# Substitutions in a nanobody against an HTH arsR-type domain-containing protein

Target, an HTH arsR-type domain-containing protein: MLESDVQPLSAGQVEDVAEVFRLLGEPNRLRIVLACLDGAHEVGEIVERLGLSQSLTSHHLRLLRTARILRAERRGRHVAYALDDDHVRDVVANMVAHLTEAHDHHGHSHPPHDGDLDQSEGAER

Starting nanobody, numbered sequentially: EVQLVESGGGLVQTGDSLRLSCAASGSSSVPLSMAWFRQAPGKQRELVARVDILGYTEYADFAKVRFTISRDTAKQTVYLQMSSLRPEDTAVYYCAVIYGSREYWGQGTQVTVSS

This is the structural model for those sequences.
Amino acid sequence: MLESDVQPLSAGQVEDVAEVFRLLGEPNRLRIVLACLDGAHEVGEIVERLGLSQSLTSHHLRLLRTARILRAERRGRHVAYALDDDHVRDVVANMVAHLTEAHDHHGHSHPPHDGDLDQSEGAER
Amino acid sequence: EVQLVESGGGLVQTGDSLRLSCAASGSSSVPLSMAWFRQAPGKQRELVARVDILGYTEYADFAKVRFTISRDTAKQTVYLQMSSLRPEDTAVYYCAVIYGSREYWGQGTQVTVSS
Repeated sequence: MLESDVQPLSAGQVEDVAEVFRLLGEPNRLRIVLACLDGAHEVGEIVERLGLSQSLTSHHLRLLRTARILRAERRGRHVAYALDDDHVRDVVANMVAHLTEAHDHHGHSHPPHDGDLDQSEGAER
Repeated sequence: EVQLVESGGGLVQTGDSLRLSCAASGSSSVPLSMAWFRQAPGKQRELVARVDILGYTEYADFAKVRFTISRDTAKQTVYLQMSSLRPEDTAVYYCAVIYGSREYWGQGTQVTVSS
């Protein structure tokens, strides 16, 4: 393809995406992200909510910030953490919605979802 | 579109209890935060209680002892159990819900506590 055209993901970009999912796969880091889904929170608030040590929480926050999952926001003399953008928020919220929706199914009598069948069987290469 | 329907308000006596409900619908996503606010005549709207996606609750000082917030994630519903009601609790109570990056508000339900 020409250099000015859309390019496929590089191997390095695939590794970067995989790293995001690996970081979110650790339960305490995921709990930190979940706590920040509704807005910006200071380290002390996150520590209090989650019952983690301050040093462990600060370590996870640094990893999440470096990976651009969270960003630091200055609030006067305080620093708060929020989702870096809506993409990770949407991924996490959609996964929670998916798991909550599946919890409503009893006895396997619900009809299949149209879009899911197409995507899972033939549309992807 | 997202719809929030509050219910459970009304006229009660000092010392009574009420349970407010707010049902959210119209989104395929999950509520990230659900909250109750109140506004008395001539006063600013103030937080009563909030519950996040992890179930962590936050209460205003006046509510910590007498009010309990809870949520039912499967029904996308938030409740406010109010006990030992006092005339100063008289206000319009509003439900607020965060979906994605947006905050949505209900139309409010009146709570009136007579002496």

The complexes are models, and every binding outcome is predicted from them, not measured.

## L32->A and S101->R

The starting nanobody has no reliable modelled pose, so neither its L32 (CDR1) nor its S101 (CDR3) has assignable contacts. Judged against the start, L32->A with S101->R confers greatly improved predicted binding, and this mutant becomes the incumbent, the design to beat.

A32 rests against target loop residues L37 and D38. R101 forms a salt bridge with target D86, despite positive R71 and R89 nearby. Reduced bulk, the new charge pair, or both could be responsible.

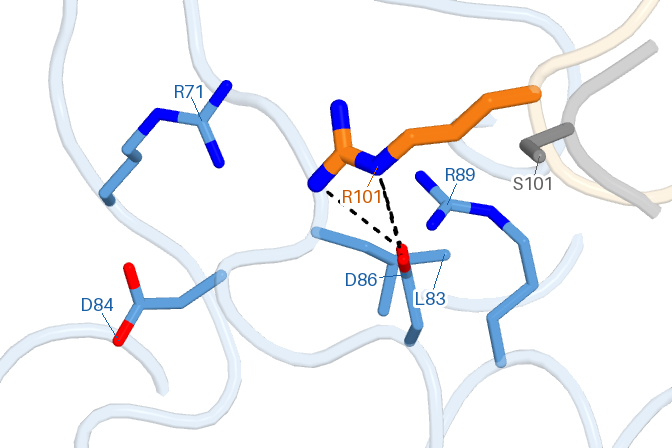
S101->R beside target R71, D86 and R89, with the old side chain gray, the new orange and target residues blue. These views use one predicted model apiece and draw its polar contacts as dashes; the text goes by what most predictions agree on, which may be fewer bonds.

## A32->W, Y56->E and G100->D

Binder A32 meets target L37 and D38, Y56 lies against target R49, and G100 grazes target L37 and R89. The bottom line on these substitutions is much poorer predicted binding.

No convincing pose remains. Tryptophan may crowd the target loop, though either new carboxylate could contribute.

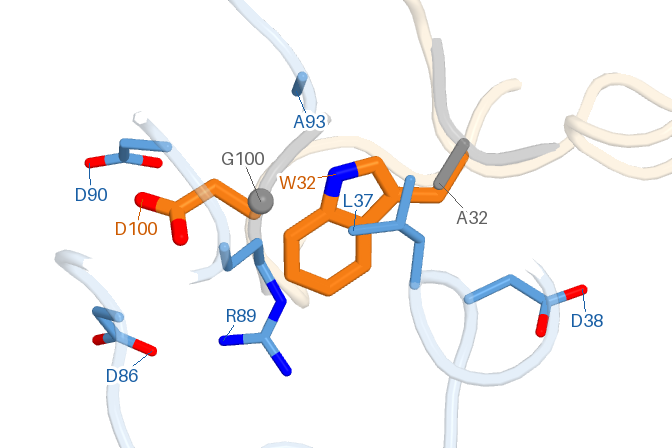
A32->W and G100->D laid onto the earlier pose, with target L37, D38 and R89.

## R50->K, Y56->F and Y99->M

Binder R50 and Y99 lack steady partners, while Y56, in CDR2, contacts target R49. The combined change is predicted to help binding, and all three substitutions carry forward.

K50 brushes target D38, F56 reaches target L50 as well as R49, and M99 makes no steady contact. Losing the hydroxyl may suit these partly aliphatic neighbours, but its effect is not isolated.

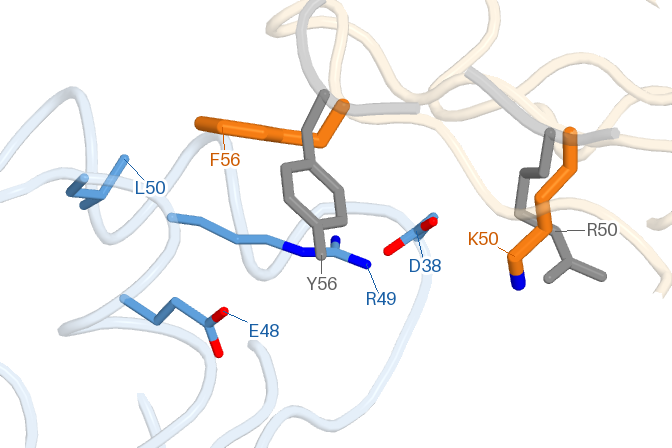
Y56->F and R50->K with target D38, R49 and L50.

## A32->K and F56->V

Binder A32 sits against target L37 and D38, and F56 against target R49 and L50. With lysine and valine in place, the target is expected to be engaged far worse than by the incumbent.

The model finds no dependable placement. Lysine may be too long to exploit target D38, and valine too short to replace the ring.

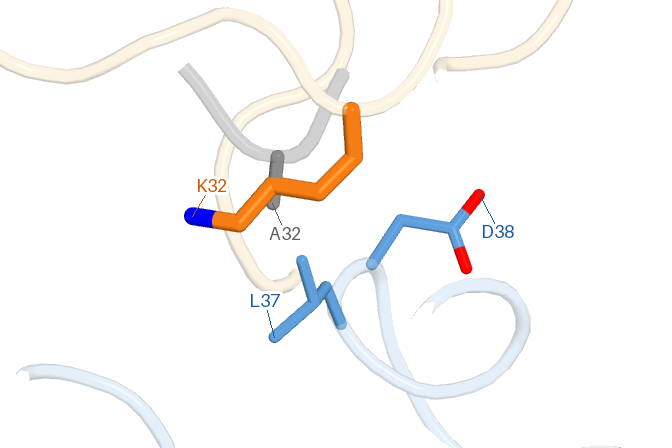
A32->K with target L37 and D38.

## F56->L and R101->K

Binder F56 covers target R49 and L50, while R101 pairs with target D86. Under these substitutions, the interface is predicted to weaken.

K101 keeps the salt bridge and leans on target R89. L56 contacts target R49, adding a backbone hydrogen bond, but misses L50, and binder V30 leaves target A97. Reduced nonpolar contact may be the cost.

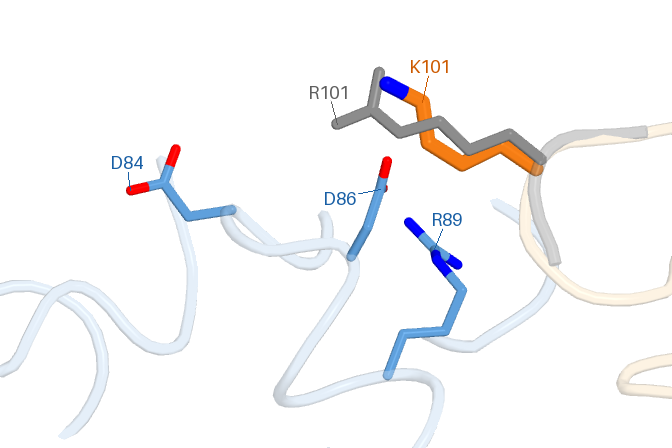
R101->K with target D84, D86 and R89.

## S29->W

Binder S29 hydrogen-bonds to target N94. The upshot for S29->W is better predicted binding, making this the incumbent.

The indole lies along target helix residues D90, A93 and N94. Binder S28 gains hydrogen bonds to N94, and binder V30 trades packing against A93 for a main-chain hydrogen bond. The broad ring probably seats CDR1 on the helix, outweighing packing lost between binder F56 and target L50, and binder R101 and target D86.

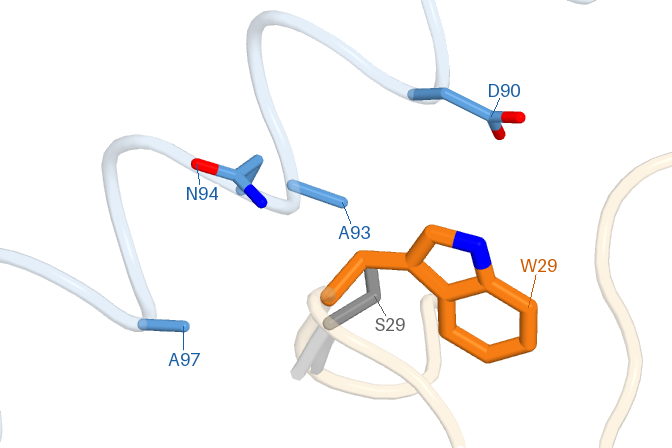
S29->W with target D90, A93, N94 and A97.

## F56->Y and G100->R

Binder F56 contacts target R49, and G100 shares a main-chain hydrogen bond with target D38. Judged against the incumbent, this pair confers sharply diminished predicted binding.

Y56 retains its partner. R100 bonds to target L37 instead and pairs with E73, but approaches positive R71. Binder R102 loses target D86, and W29 loses target D90, suggesting that accommodating arginine costs more than its contacts repay.

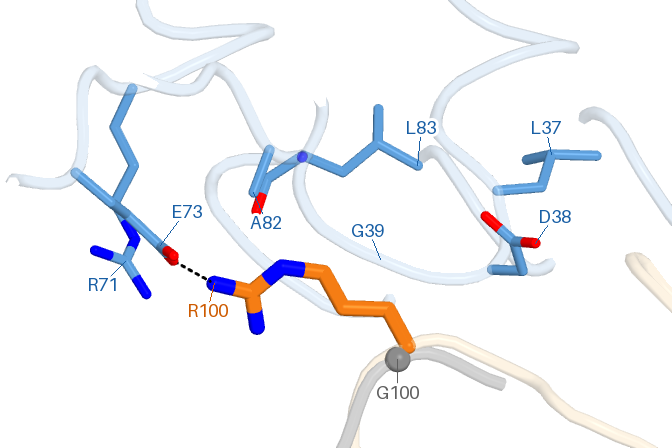
G100->R with target L37, D38, R71 and E73.

## F56->L

Binder F56, lying against target R49, now changes alone. The verdict on F56->L is poorer predicted binding.

Leucine still touches R49, and a backbone hydrogen bond to target N94 passes from binder S28 to W29. The contacts explain little, though a flat ring may suit arginine better.

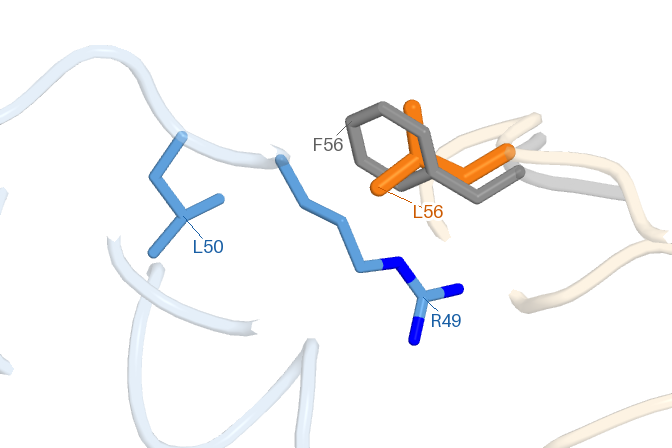
F56->L with target R49 and L50.

## A32->Q

Binder A32 nestles against target L37 and D38. The A32->Q change is predicted to hurt binding severely.

No trustworthy pose emerges, as with leucine, tryptophan and lysine here. This single substitution suggests there is room for little more than a methyl group.

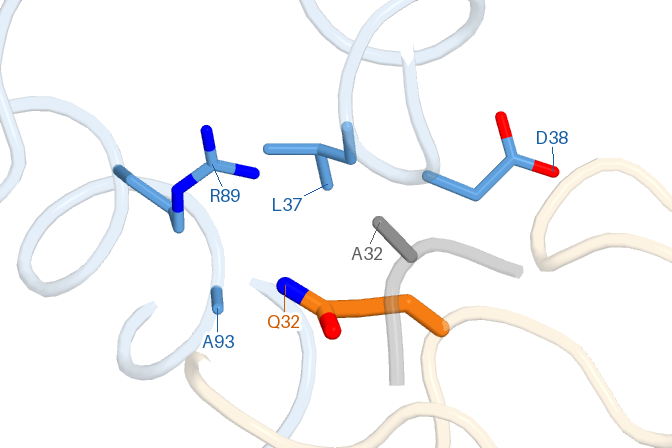
A32->Q with target L37, D38, R89 and A93.

## W29->S, F56->Y and I98->R

Binder W29 spans target D90, A93 and N94, F56 meets target R49, and I98 meets target D38. With these substitutions in place, modelled engagement is far worse than the incumbent's.

S29 hydrogen-bonds to N94, Y56 stays on R49, and R98 bonds to D38's backbone. However, the pose shifts, and binder S28 and V30 lose their hydrogen bonds. Removing the indole plausibly contributes.

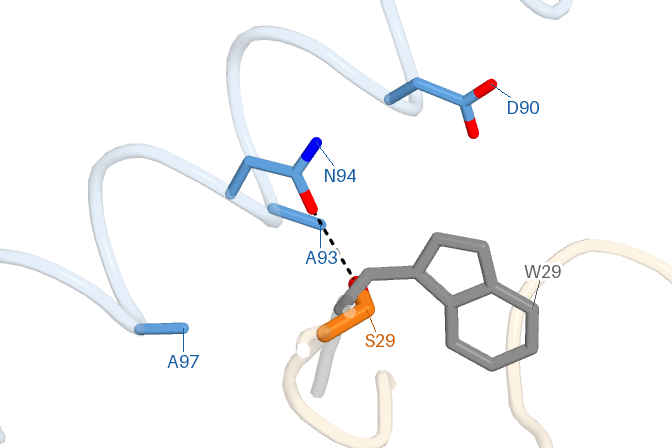
W29->S with target D90, A93 and N94.

## I98->E

Binder I98 rests against target D38. Under I98->E, the interface is expected to become much weaker.

The nanobody cannot be placed reliably, probably because glutamate brings negative charge beside the aspartate and removes a nonpolar surface.

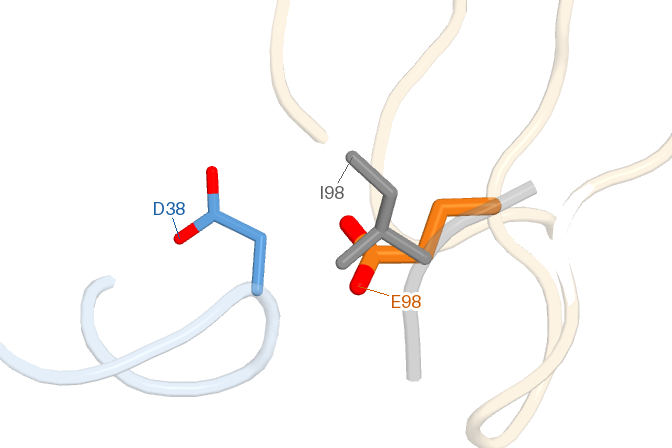
I98->E with target D38.

## T57->A and R102->Q

Binder T57 skims target R49, while R102 forms salt bridges with target D86 and D90. For this mutant, the prediction comes down to much worse binding.

A57 has no steady contact, Q102 hydrogen-bonds to target R89, and binder G100 loses its bond to target D38. The missing positive charge is the likelier cause.

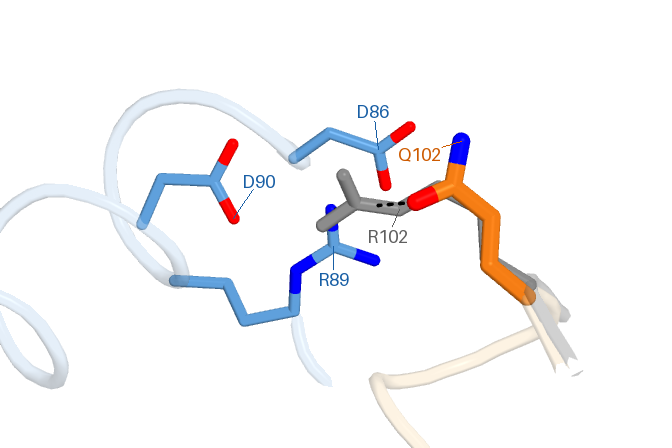
R102->Q with target D86, R89 and D90.

## S28->V, F56->Y and R102->K

Binder S28 hydrogen-bonds to target N94, F56 contacts target R49, and R102 bridges target D86 and D90. Against the incumbent, these substitutions confer greatly diminished predicted binding.

Y56 keeps its contact, but V28 only grazes target A97, and K102 finds no steady partner. Binder R101 takes over D86, while V30 and S33 lose hydrogen bonds. Charge alone may not replace arginine's reach, although the other substitutions cloud that reading.

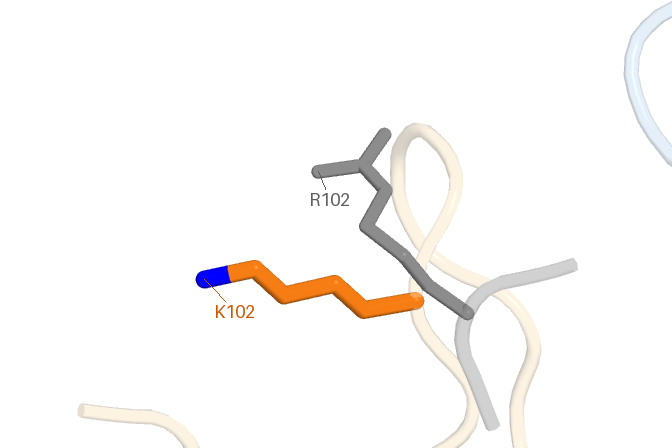
R102->K, with the old binder laid onto the new pose and no target residue close enough to draw.

## S28->D

Binder S28 bonds to target N94 through both backbone and side chain. The bottom line on S28->D is essentially unaffected predicted binding, so the incumbent keeps serine.

D28 preserves only the backbone bond, suggesting that the hydroxyl is dispensable.

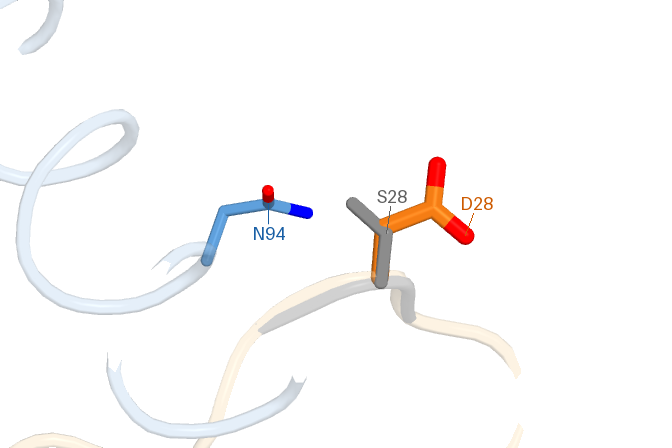
S28->D with target N94.

## S33->L and R102->L

Binder S33 hydrogen-bonds to target D38, and R102 pairs with target D86 and D90. Changing both to leucine hurts predicted binding badly.

L33 scarcely reaches D38, L102 has no steady partner, and the pose shifts, breaking CDR1's hydrogen bonds to the target helix. Leucines presumably cannot satisfy these carboxylates, even with binder R101 picking up D86.

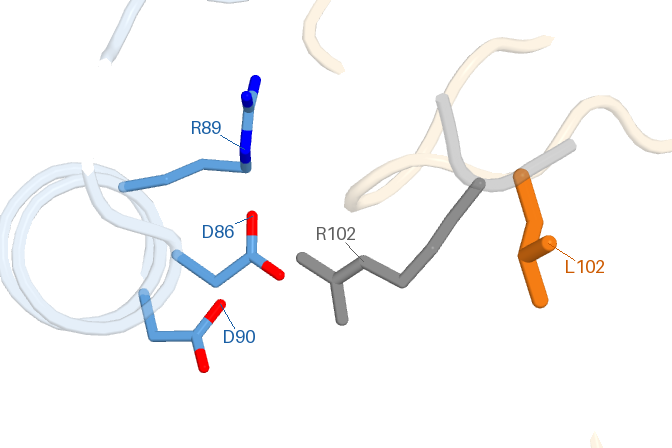
R102->L with target D86, R89 and D90.

## A32->V, F56->T and R102->H

Binder A32 touches target L37 and D38, F56 target R49, and R102 target D86 and D90. With all three replaced, predicted engagement falls far below the incumbent's.

No credible pose survives. Branching at 32, a missing ring at 56 and a mostly neutral histidine at 102 could each contribute.

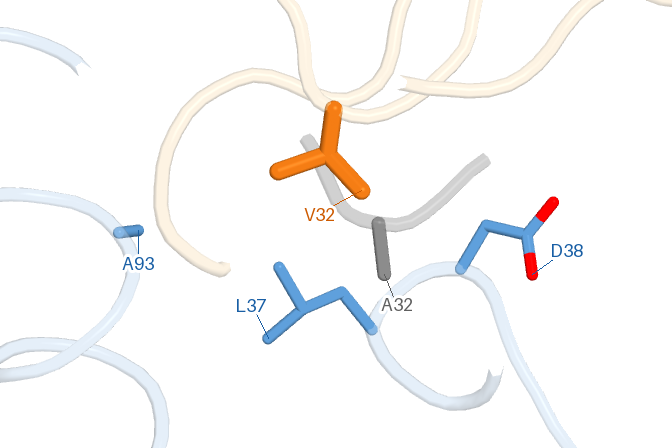
A32->V with target L37, D38 and A93.

## F56->L and R101->I

Binder F56 lies on target R49, and R101 sits near like-charged target R71. Under this pair, the computed interface becomes far weaker.

The pose is now uncertain. F56->L alone costs less, implicating R101->I, though R101's contacts in the incumbent do not explain why.

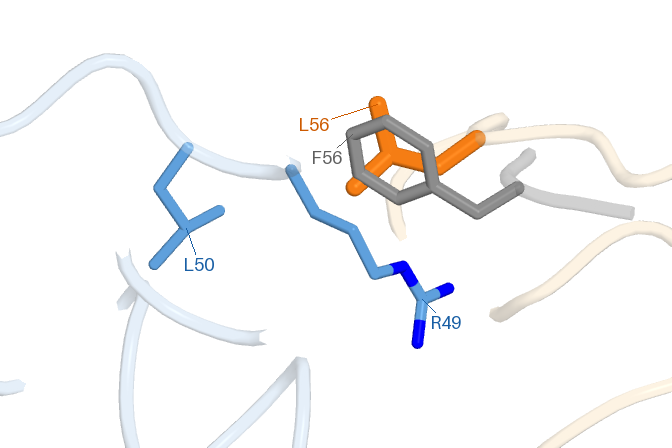
F56->L with target R49 and L50.

## I98->Y and G100->D

Binder I98 leans on target D38, and G100 bonds to that residue's backbone. The upshot for this mutant is much worse predicted binding.

Y98 contacts target L37 and D38, but D100 finds no steady partner. The pose shifts, separating binder S28 from target N94 and W29 from target D90. Added bulk or lost glycine flexibility may be responsible.

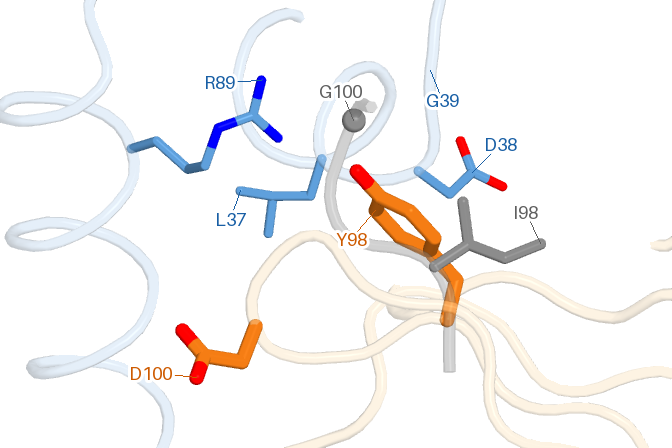
I98->Y and G100->D with target L37, D38, G39 and R89.

## The design carrying S29->W, L32->A, R50->K, Y56->F, Y99->M and S101->R

The best design overall, predicted to bind far better than the start, is: EVQLVESGGGLVQTGDSLRLSCAASGSSWVPASMAWFRQAPGKQRELVAKVDILGFTEYADFAKVRFTISRDTAKQTVYLQMSSLRPEDTAVYYCAVIMGRREYWGQGTQVTVSS

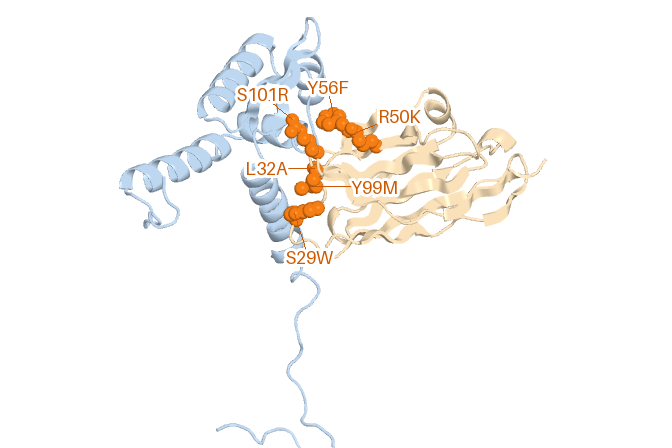
The final complex, with the target pale blue, the binder pale orange and side chains differing from the start as orange spheres.

The predictions favor a close fit around target L37 and D38: a small alanine at binder 32, nonpolar I98 and, probably, glycine at 100 for its backbone bond. Binder S33 and K50 complement D38 with a hydrogen bond and a salt bridge.

Along the target helix, they favor broad W29 over D90, A93 and N94, backbone bonds from binder 28 and 30, and arginine at 102 facing target D86 and D90. Binder R101 also seems worth keeping. In CDR2, phenylalanine at 56 is preferred over leucine against target R49. Binder D52 pairs with R49, and binder I53 and L54 cover target L34, though these three are untested.

The models argue against bulk at binder 32 and negative charge at 98. Less directly, they also discourage replacing G100 or R102, even when new contacts appear.